Interviewer: What is the target, and where does the binder sit?

Designer: It is a DUF3237 domain-containing protein from Actinomycetes. An 87-residue minibinder lies across several of its strands and the adjoining loops. All structures and outcomes here reflect computed predictions, not laboratory measurements.

Interviewer: The target sequence is: MSGAALTSVHVLTIDALLGEVVEVGHVPTGFRRVIPVVGGTVTGGPGSGGPGGGGLEGVVLPGGADWNLERPDGSVELWARYEVRLADGVVVSVTNTALHPPRPQVPILTTPVFEVPEGGPESLRTGVHVGLLVPRLEERRVHIEVHRVGVSA

The starting binder is: NEAEKRLIELEKELDRLISAGDPSLYEEIIEVLSEIIDTVEYLIDYYENEVGDPDMAKIYRVRLRTEEKLFRKYFYKVHGPNNYPPR

The predicted pose of the binder on its target:
Amino acid sequence: MSGAALTSVHVLTIDALLGEVVEVGHVPTGFRRVIPVVGGTVTGGPGSGGPGGGGLEGVVLPGGADWNLERPDGSVELWARYEVRLADGVVVSVTNTALHPPRPQVPILTTPVFEVPEGGPESLRTGVHVGLLVPRLEERRVHIEVHRVGVSA
Amino acid sequence: NEAEKRLIELEKELDRLISAGDPSLYEEIIEVLSEIIDTVEYLIDYYENEVGDPDMAKIYRVRLRTEEKLFRKYFYKVHGPNNYPPR
Repeated sequence: MSGAALTSVHVLTIDALLGEVVEVGHVPTGFRRVIPVVGGTVTGGPGSGGPGGGGLEGVVLPGGADWNLERPDGSVELWARYEVRLADGVVVSVTNTALHPPRPQVPILTTPVFEVPEGGPESLRTGVHVGLLVPRLEERRVHIEVHRVGVSA
Repeated sequence: NEAEKRLIELEKELDRLISAGDPSLYEEIIEVLSEIIDTVEYLIDYYENEVGDPDMAKIYRVRLRTEEKLFRKYFYKVHGPNNYPPR
């Protein structure tokens, strides 16, 4: 543990718009709900400017969702999958996960993983990322700052 | 909101057209993008001036810039780099 420190740099902000919640209800694993992702935008942070990666901008495509599960102990699993189309037409897939207690502190820490095709942003394609998720559910949206994690020299 | 529902349908059509990878569809892609842009412009005005929600208007302004860049990409594929795009 001594000698290394974690660093982070803000690479992406996701503002996702949510649709009507679909409640499955109580199932053997807990309380299942599906929260559709119906739109939104992405914008780049200071760390988004790698090779070929000028200022990132894009739209969140419809068709994804958070397959949300409240576990029997009250903890909540977030498992969101959706696609983003960048301004140059490149499509990136996002899988964002978290496990948080009831009434979590905000922002909620998440683990986004990106599938990035050739020619897409390298800052998302590899590495370890952390999301800072702020729910704004009365406005049917979530705000997520994505940071790429590093280790100090 | 009927415009937001329309956007969902337009994005599905756009994805279908782009995914085909067929240059004969480029003019149709431009037409769908033009309709998306018109709809987004309406939504910006709606949220800014009718609802009074600047955060939603800002989200749609980012979307507008993104869609305009994509429109220009396909416009140039069809008309060449020496023509001025209408958007």

How do they meet?

Designer: The binder's helix 3 supplies most contacts, from D55 beside target R141 to K73 beside target D88. Helix 1 adds I8 and E11 around target P62.

Interviewer: The first variant combines I8A in helix 1 with I59F in helix 3. What happens?

Designer: Predicted binding is far weaker. Originally, binder I8 rests on target V38 and P62, and binder I59 on target D15; the variant cannot be placed reliably. Alanine may remove useful packing, or phenylalanine may crowd its neighbours, but the effects are inseparable here.

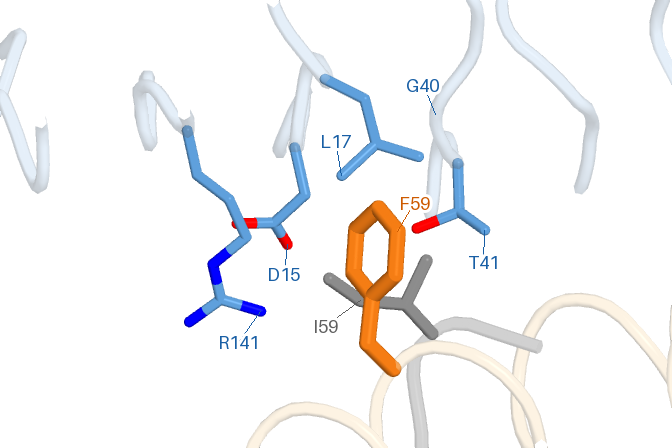
I59F near target D15, L17 and R141, with the old side chain gray, the new one orange and target residues blue. In every panel, a dashed line is a polar contact in that particular model; a bond that most other predictions lack is treated as absent in the text.

Interviewer: What about L70P, further along helix 3?

Designer: The modelled interface deteriorates sharply. Leucine lies against target R85, whereas proline leaves no dependable arrangement. Proline lacks the backbone hydrogen that helices use for bonding, so it may distort the helix as well as remove packing.

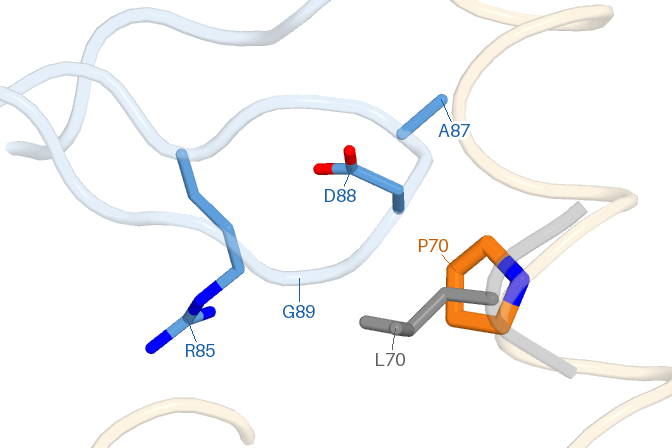
L70P beside target R85, A87, D88 and G89.

Interviewer: And D55L with I59L, both in helix 3?

Designer: Binding is predicted to be much weaker, with no clear docking position. Leucine cannot reproduce binder D55's salt bridge to target R141, a plausible cause, though reshaping residue 59 against target D15 could also matter.

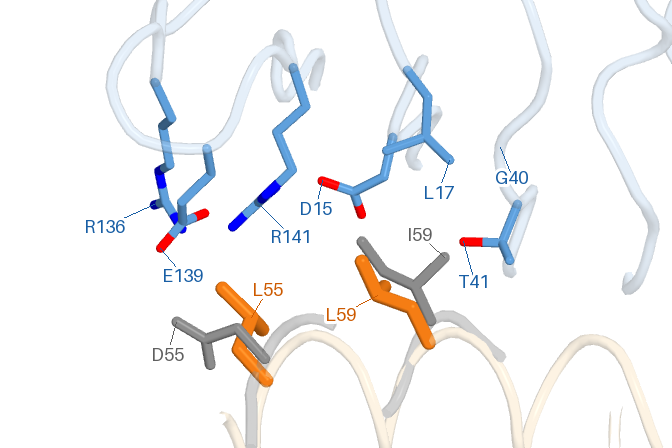
D55L and I59L near target D15, R136 and R141.

Interviewer: How does L70H fare?

Designer: It too gives far weaker predicted binding. Leucine's contact with target R85 gives way to an uncertain placement. Histidine is more polar and may be a poor partner for the hydrocarbon stretch of that arginine.

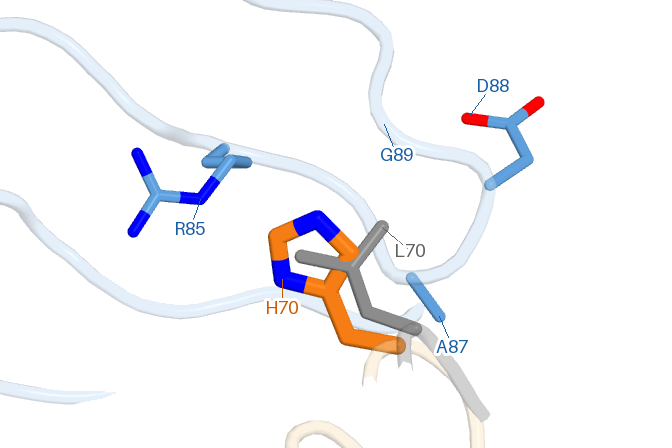
L70H with target R85, A87, D88 and G89.

Interviewer: Suppose E11L in helix 1 accompanies V62A in helix 3?

Designer: The modelled interface deteriorates greatly, and the new contacts cannot be trusted. Binder E11 originally touches target P62 and pairs with target R85, while binder V62 covers target T41 and T43. Losing either the charge or valine's bulk could be responsible.

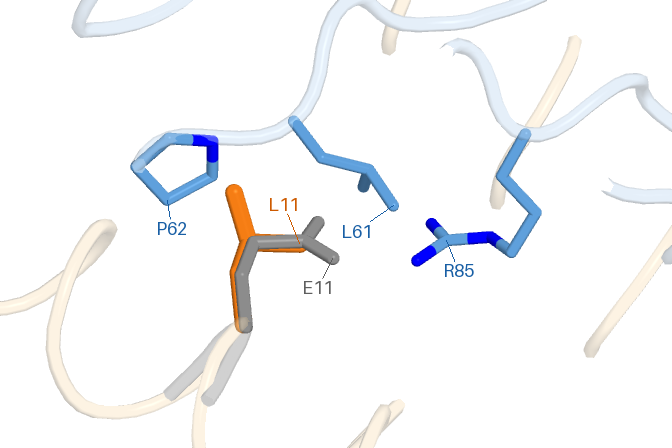
E11L, laid onto the earlier design's pose, near target L61, P62 and R85.

Interviewer: What does I8V do alone?

Designer: Predicted binding is essentially unchanged. Valine, one carbon smaller, keeps target P62 but loses target V38, suggesting that the latter contact is dispensable. The starting design remains the current lead.

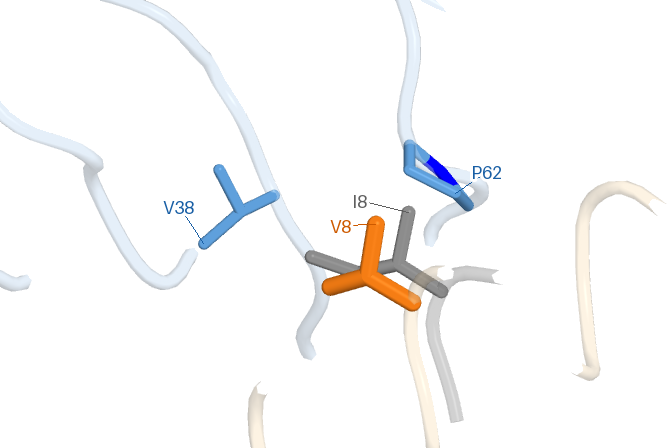
I8V beside target V38 and P62.

Interviewer: And T66I, in helix 3?

Designer: The modelled interface improves, making this the current lead. Threonine contacts target G58, V59 and A87; isoleucine keeps those and adds target E57. A hydrocarbon side chain probably suits this largely nonpolar patch better than a hydroxyl does.

Elsewhere, binder Y60 meets target L17, and binder D53 approaches the similarly charged target E139. Binder K69, L70 and K73 lose their respective contacts with target A87, R85 and D88.

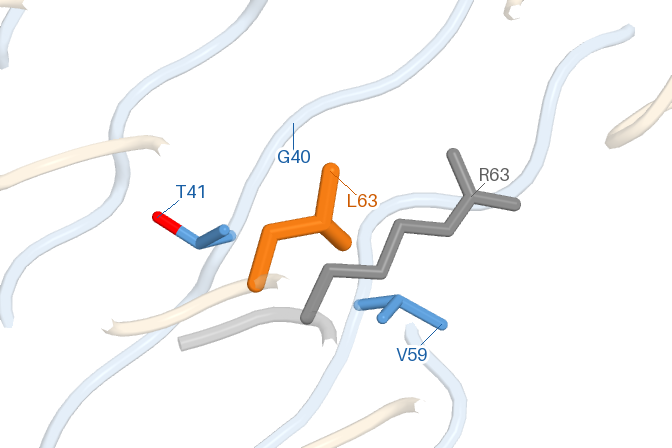
T66I among target E57, G58, V59 and A87.

Interviewer: What follows from E11Q?

Designer: Predicted binding is stronger, and the mutation is carried forward. Glutamine gives up the salt bridge to target R85 but keeps target P62 and adds target L61, which binder D15 now touches too. A neutral amide may sit more comfortably beside these nonpolar loop residues.

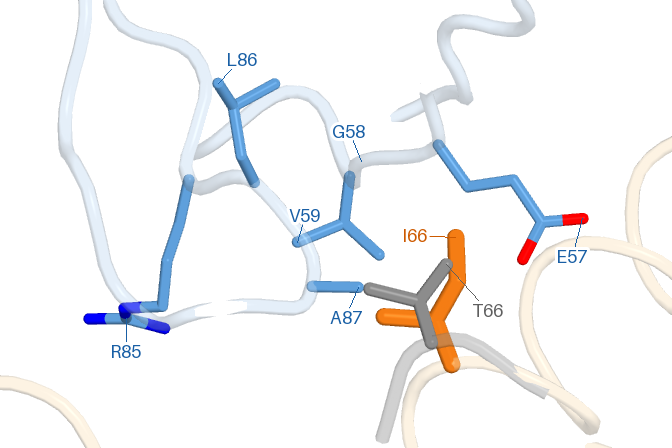
E11Q near target L61, P62 and R85.

Interviewer: How about D53S, in a binder loop?

Designer: The modelled interface improves greatly, so this becomes the current lead. Aspartate puts a negative charge near target E139, whereas serine hydrogen-bonds to it, probably turning repulsion into attraction. Binder D55 also gains a salt bridge to target R136, and binder M56 settles against target E139.

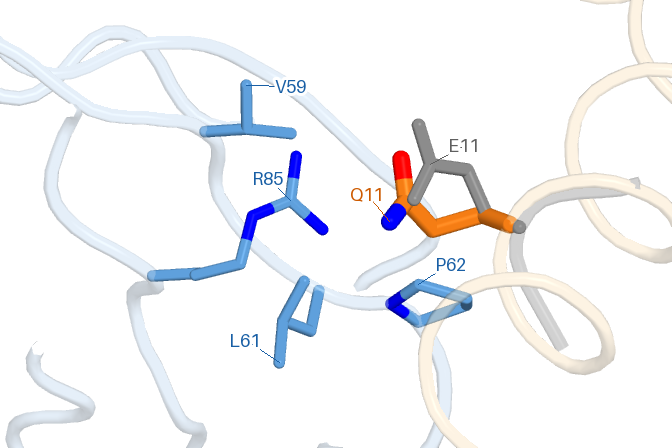
D53S beside target E139.

Interviewer: What comes of pairing R63Q with L70F?

Designer: Predicted binding strengthens, and both mutations are kept.

Interviewer: Before the contacts, how does the earlier pairing at those positions fare, R63L with L70A, made on the starting design between I8V and T66I?

Designer: Its predicted binding is far weaker than the start's, so it is not retained. In the starting design, binder R63 leans on target V59 and binder L70 on target R85; the variant has no reliable placement. Alanine may be too small, or leucine a poor fit at 63.

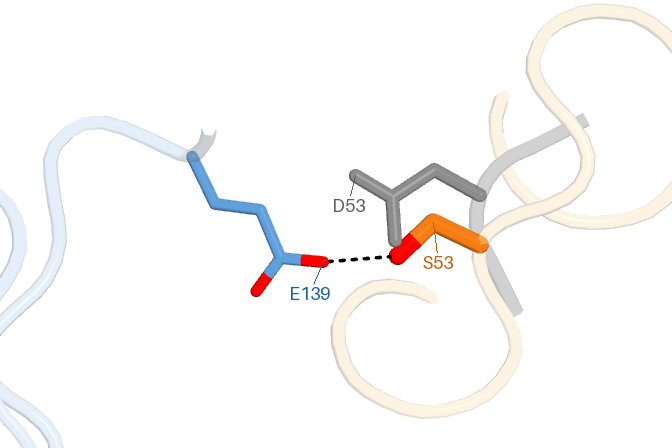
D53S and neighbouring target E139.

Interviewer: And the contacts of R63Q with L70F?

Designer: Glutamine preserves the contact with target V59. Leucine 70 has no steady partner by this stage, while phenylalanine reaches target R85, A87 and G89, and binder I18 also meets target R85. The ring's broader surface is a plausible explanation, but neither mutation is tested alone.

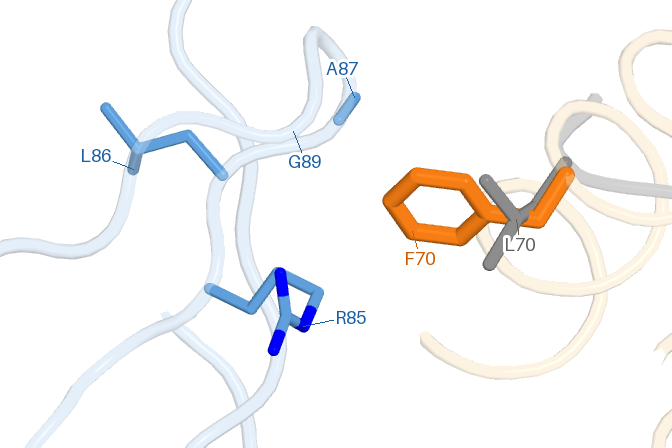
L70F among target R85, L86, A87 and G89.

Interviewer: What happens with I66W?

Designer: Predicted binding becomes much weaker. Isoleucine fits against target E57, G58, V59 and A87, but tryptophan yields no convincing complex. This patch seems to welcome a nonpolar side chain only up to a certain size.

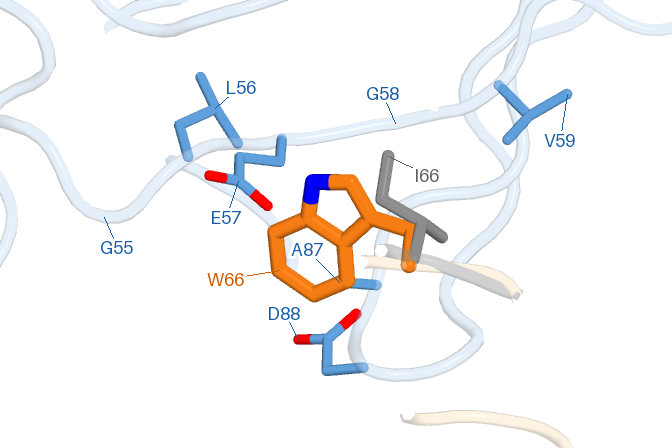
I66W, laid onto the earlier design's pose, near target E57, G58, V59 and A87.

Interviewer: And R65H, next door in helix 3?

Designer: The modelled interface is about as good as before. A hydrogen bond to target E57 replaces the salt bridge, apparently an even trade. The current lead keeps arginine.

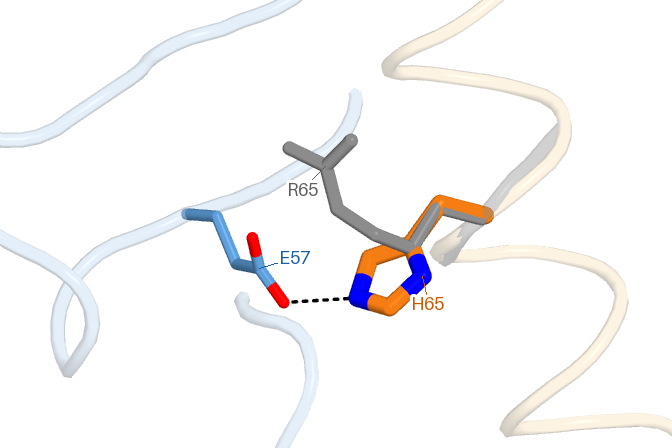
R65H beside target E57.

Interviewer: What about R65M?

Designer: Predicted binding holds steady, and the current lead stands. Methionine simply rests against target E57, suggesting that arginine's charge pairing contributes little overall.

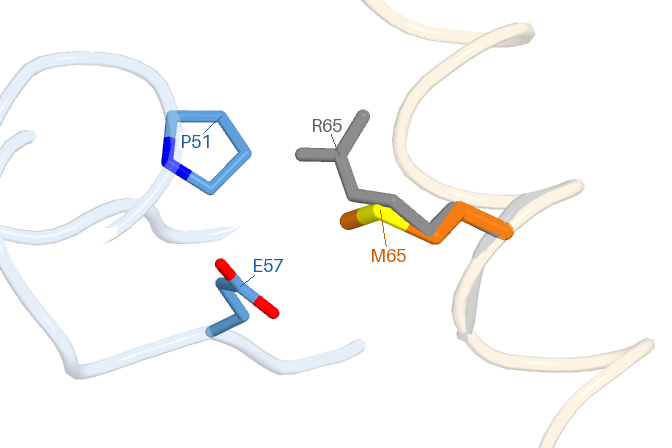
R65M near target P51 and E57.

Interviewer: How does S19F in helix 1 turn out?

Designer: There is no appreciable change in predicted binding, and it is not adopted. Serine only grazes target R85, while phenylalanine lies against target L61 and V91. Binder E67 gains a salt bridge to target R85, but binder D15 and I18 lose their contacts with that arginine, and binder I8 leaves target P62. Gains and losses may cancel.

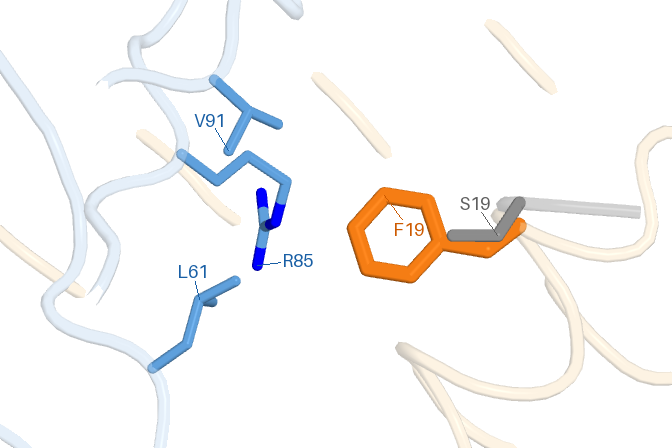
S19F with target L61, R85 and V91.

Interviewer: And I18Q in helix 1 together with R65N?

Designer: Predicted binding stays about level, so neither is kept. Glutamine retains isoleucine's packing against target R85 and adds a hydrogen bond, while asparagine swaps the salt bridge to target E57 for a hydrogen bond. Binder S19 bonds to target R85 and binder K69 pairs with target E57, but binder D15 loses its bridge to target R85. These polar partners seem able to substitute for one another.

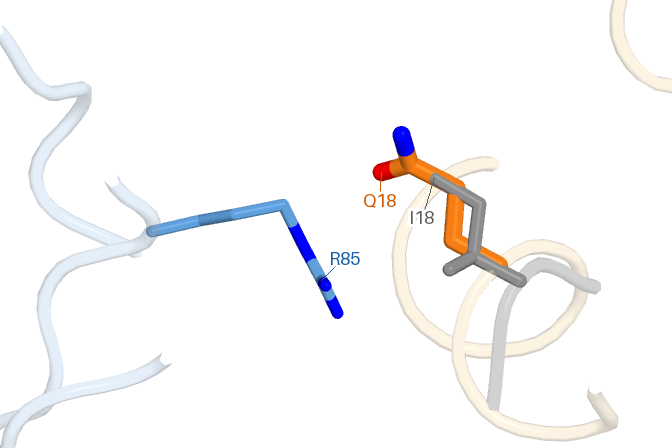
I18Q beside target R85.

Interviewer: Which design is best overall?

Designer: The one carrying E11Q, D53S, R63Q, T66I and L70F. Its predicted binding is far stronger than the start's, and its interface is modelled with confidence. Its sequence is: NEAEKRLIELQKELDRLISAGDPSLYEEIIEVLSEIIDTVEYLIDYYENEVGSPDMAKIYRVQLRIEEKFFRKYFYKVHGPNNYPPR

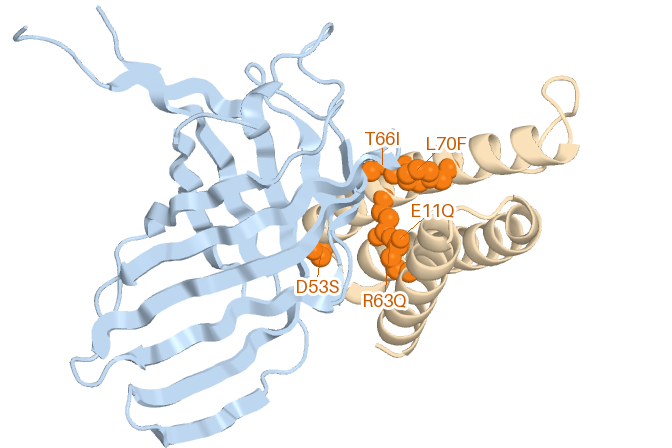
The final complex, with the target pale blue, the binder pale orange and side chains that differ from the start as orange spheres.

Interviewer: What does this target want from a binder?

Designer: The predictions favor a medium-sized nonpolar side chain at binder position 66, a small neutral hydrogen-bond donor at 53 facing target E139, and a neutral amide at 11 beside target L61 and P62. Phenylalanine at 70 and glutamine at 63 are favored as a pair. Binder D55, I59 and V62 look worth preserving, although each is only changed alongside another mutation. Position 65 tolerates varied chemistry, and 8 accepts valine.

The predictions argue against tryptophan at 66, proline or histidine at 70, and a negative charge at 53.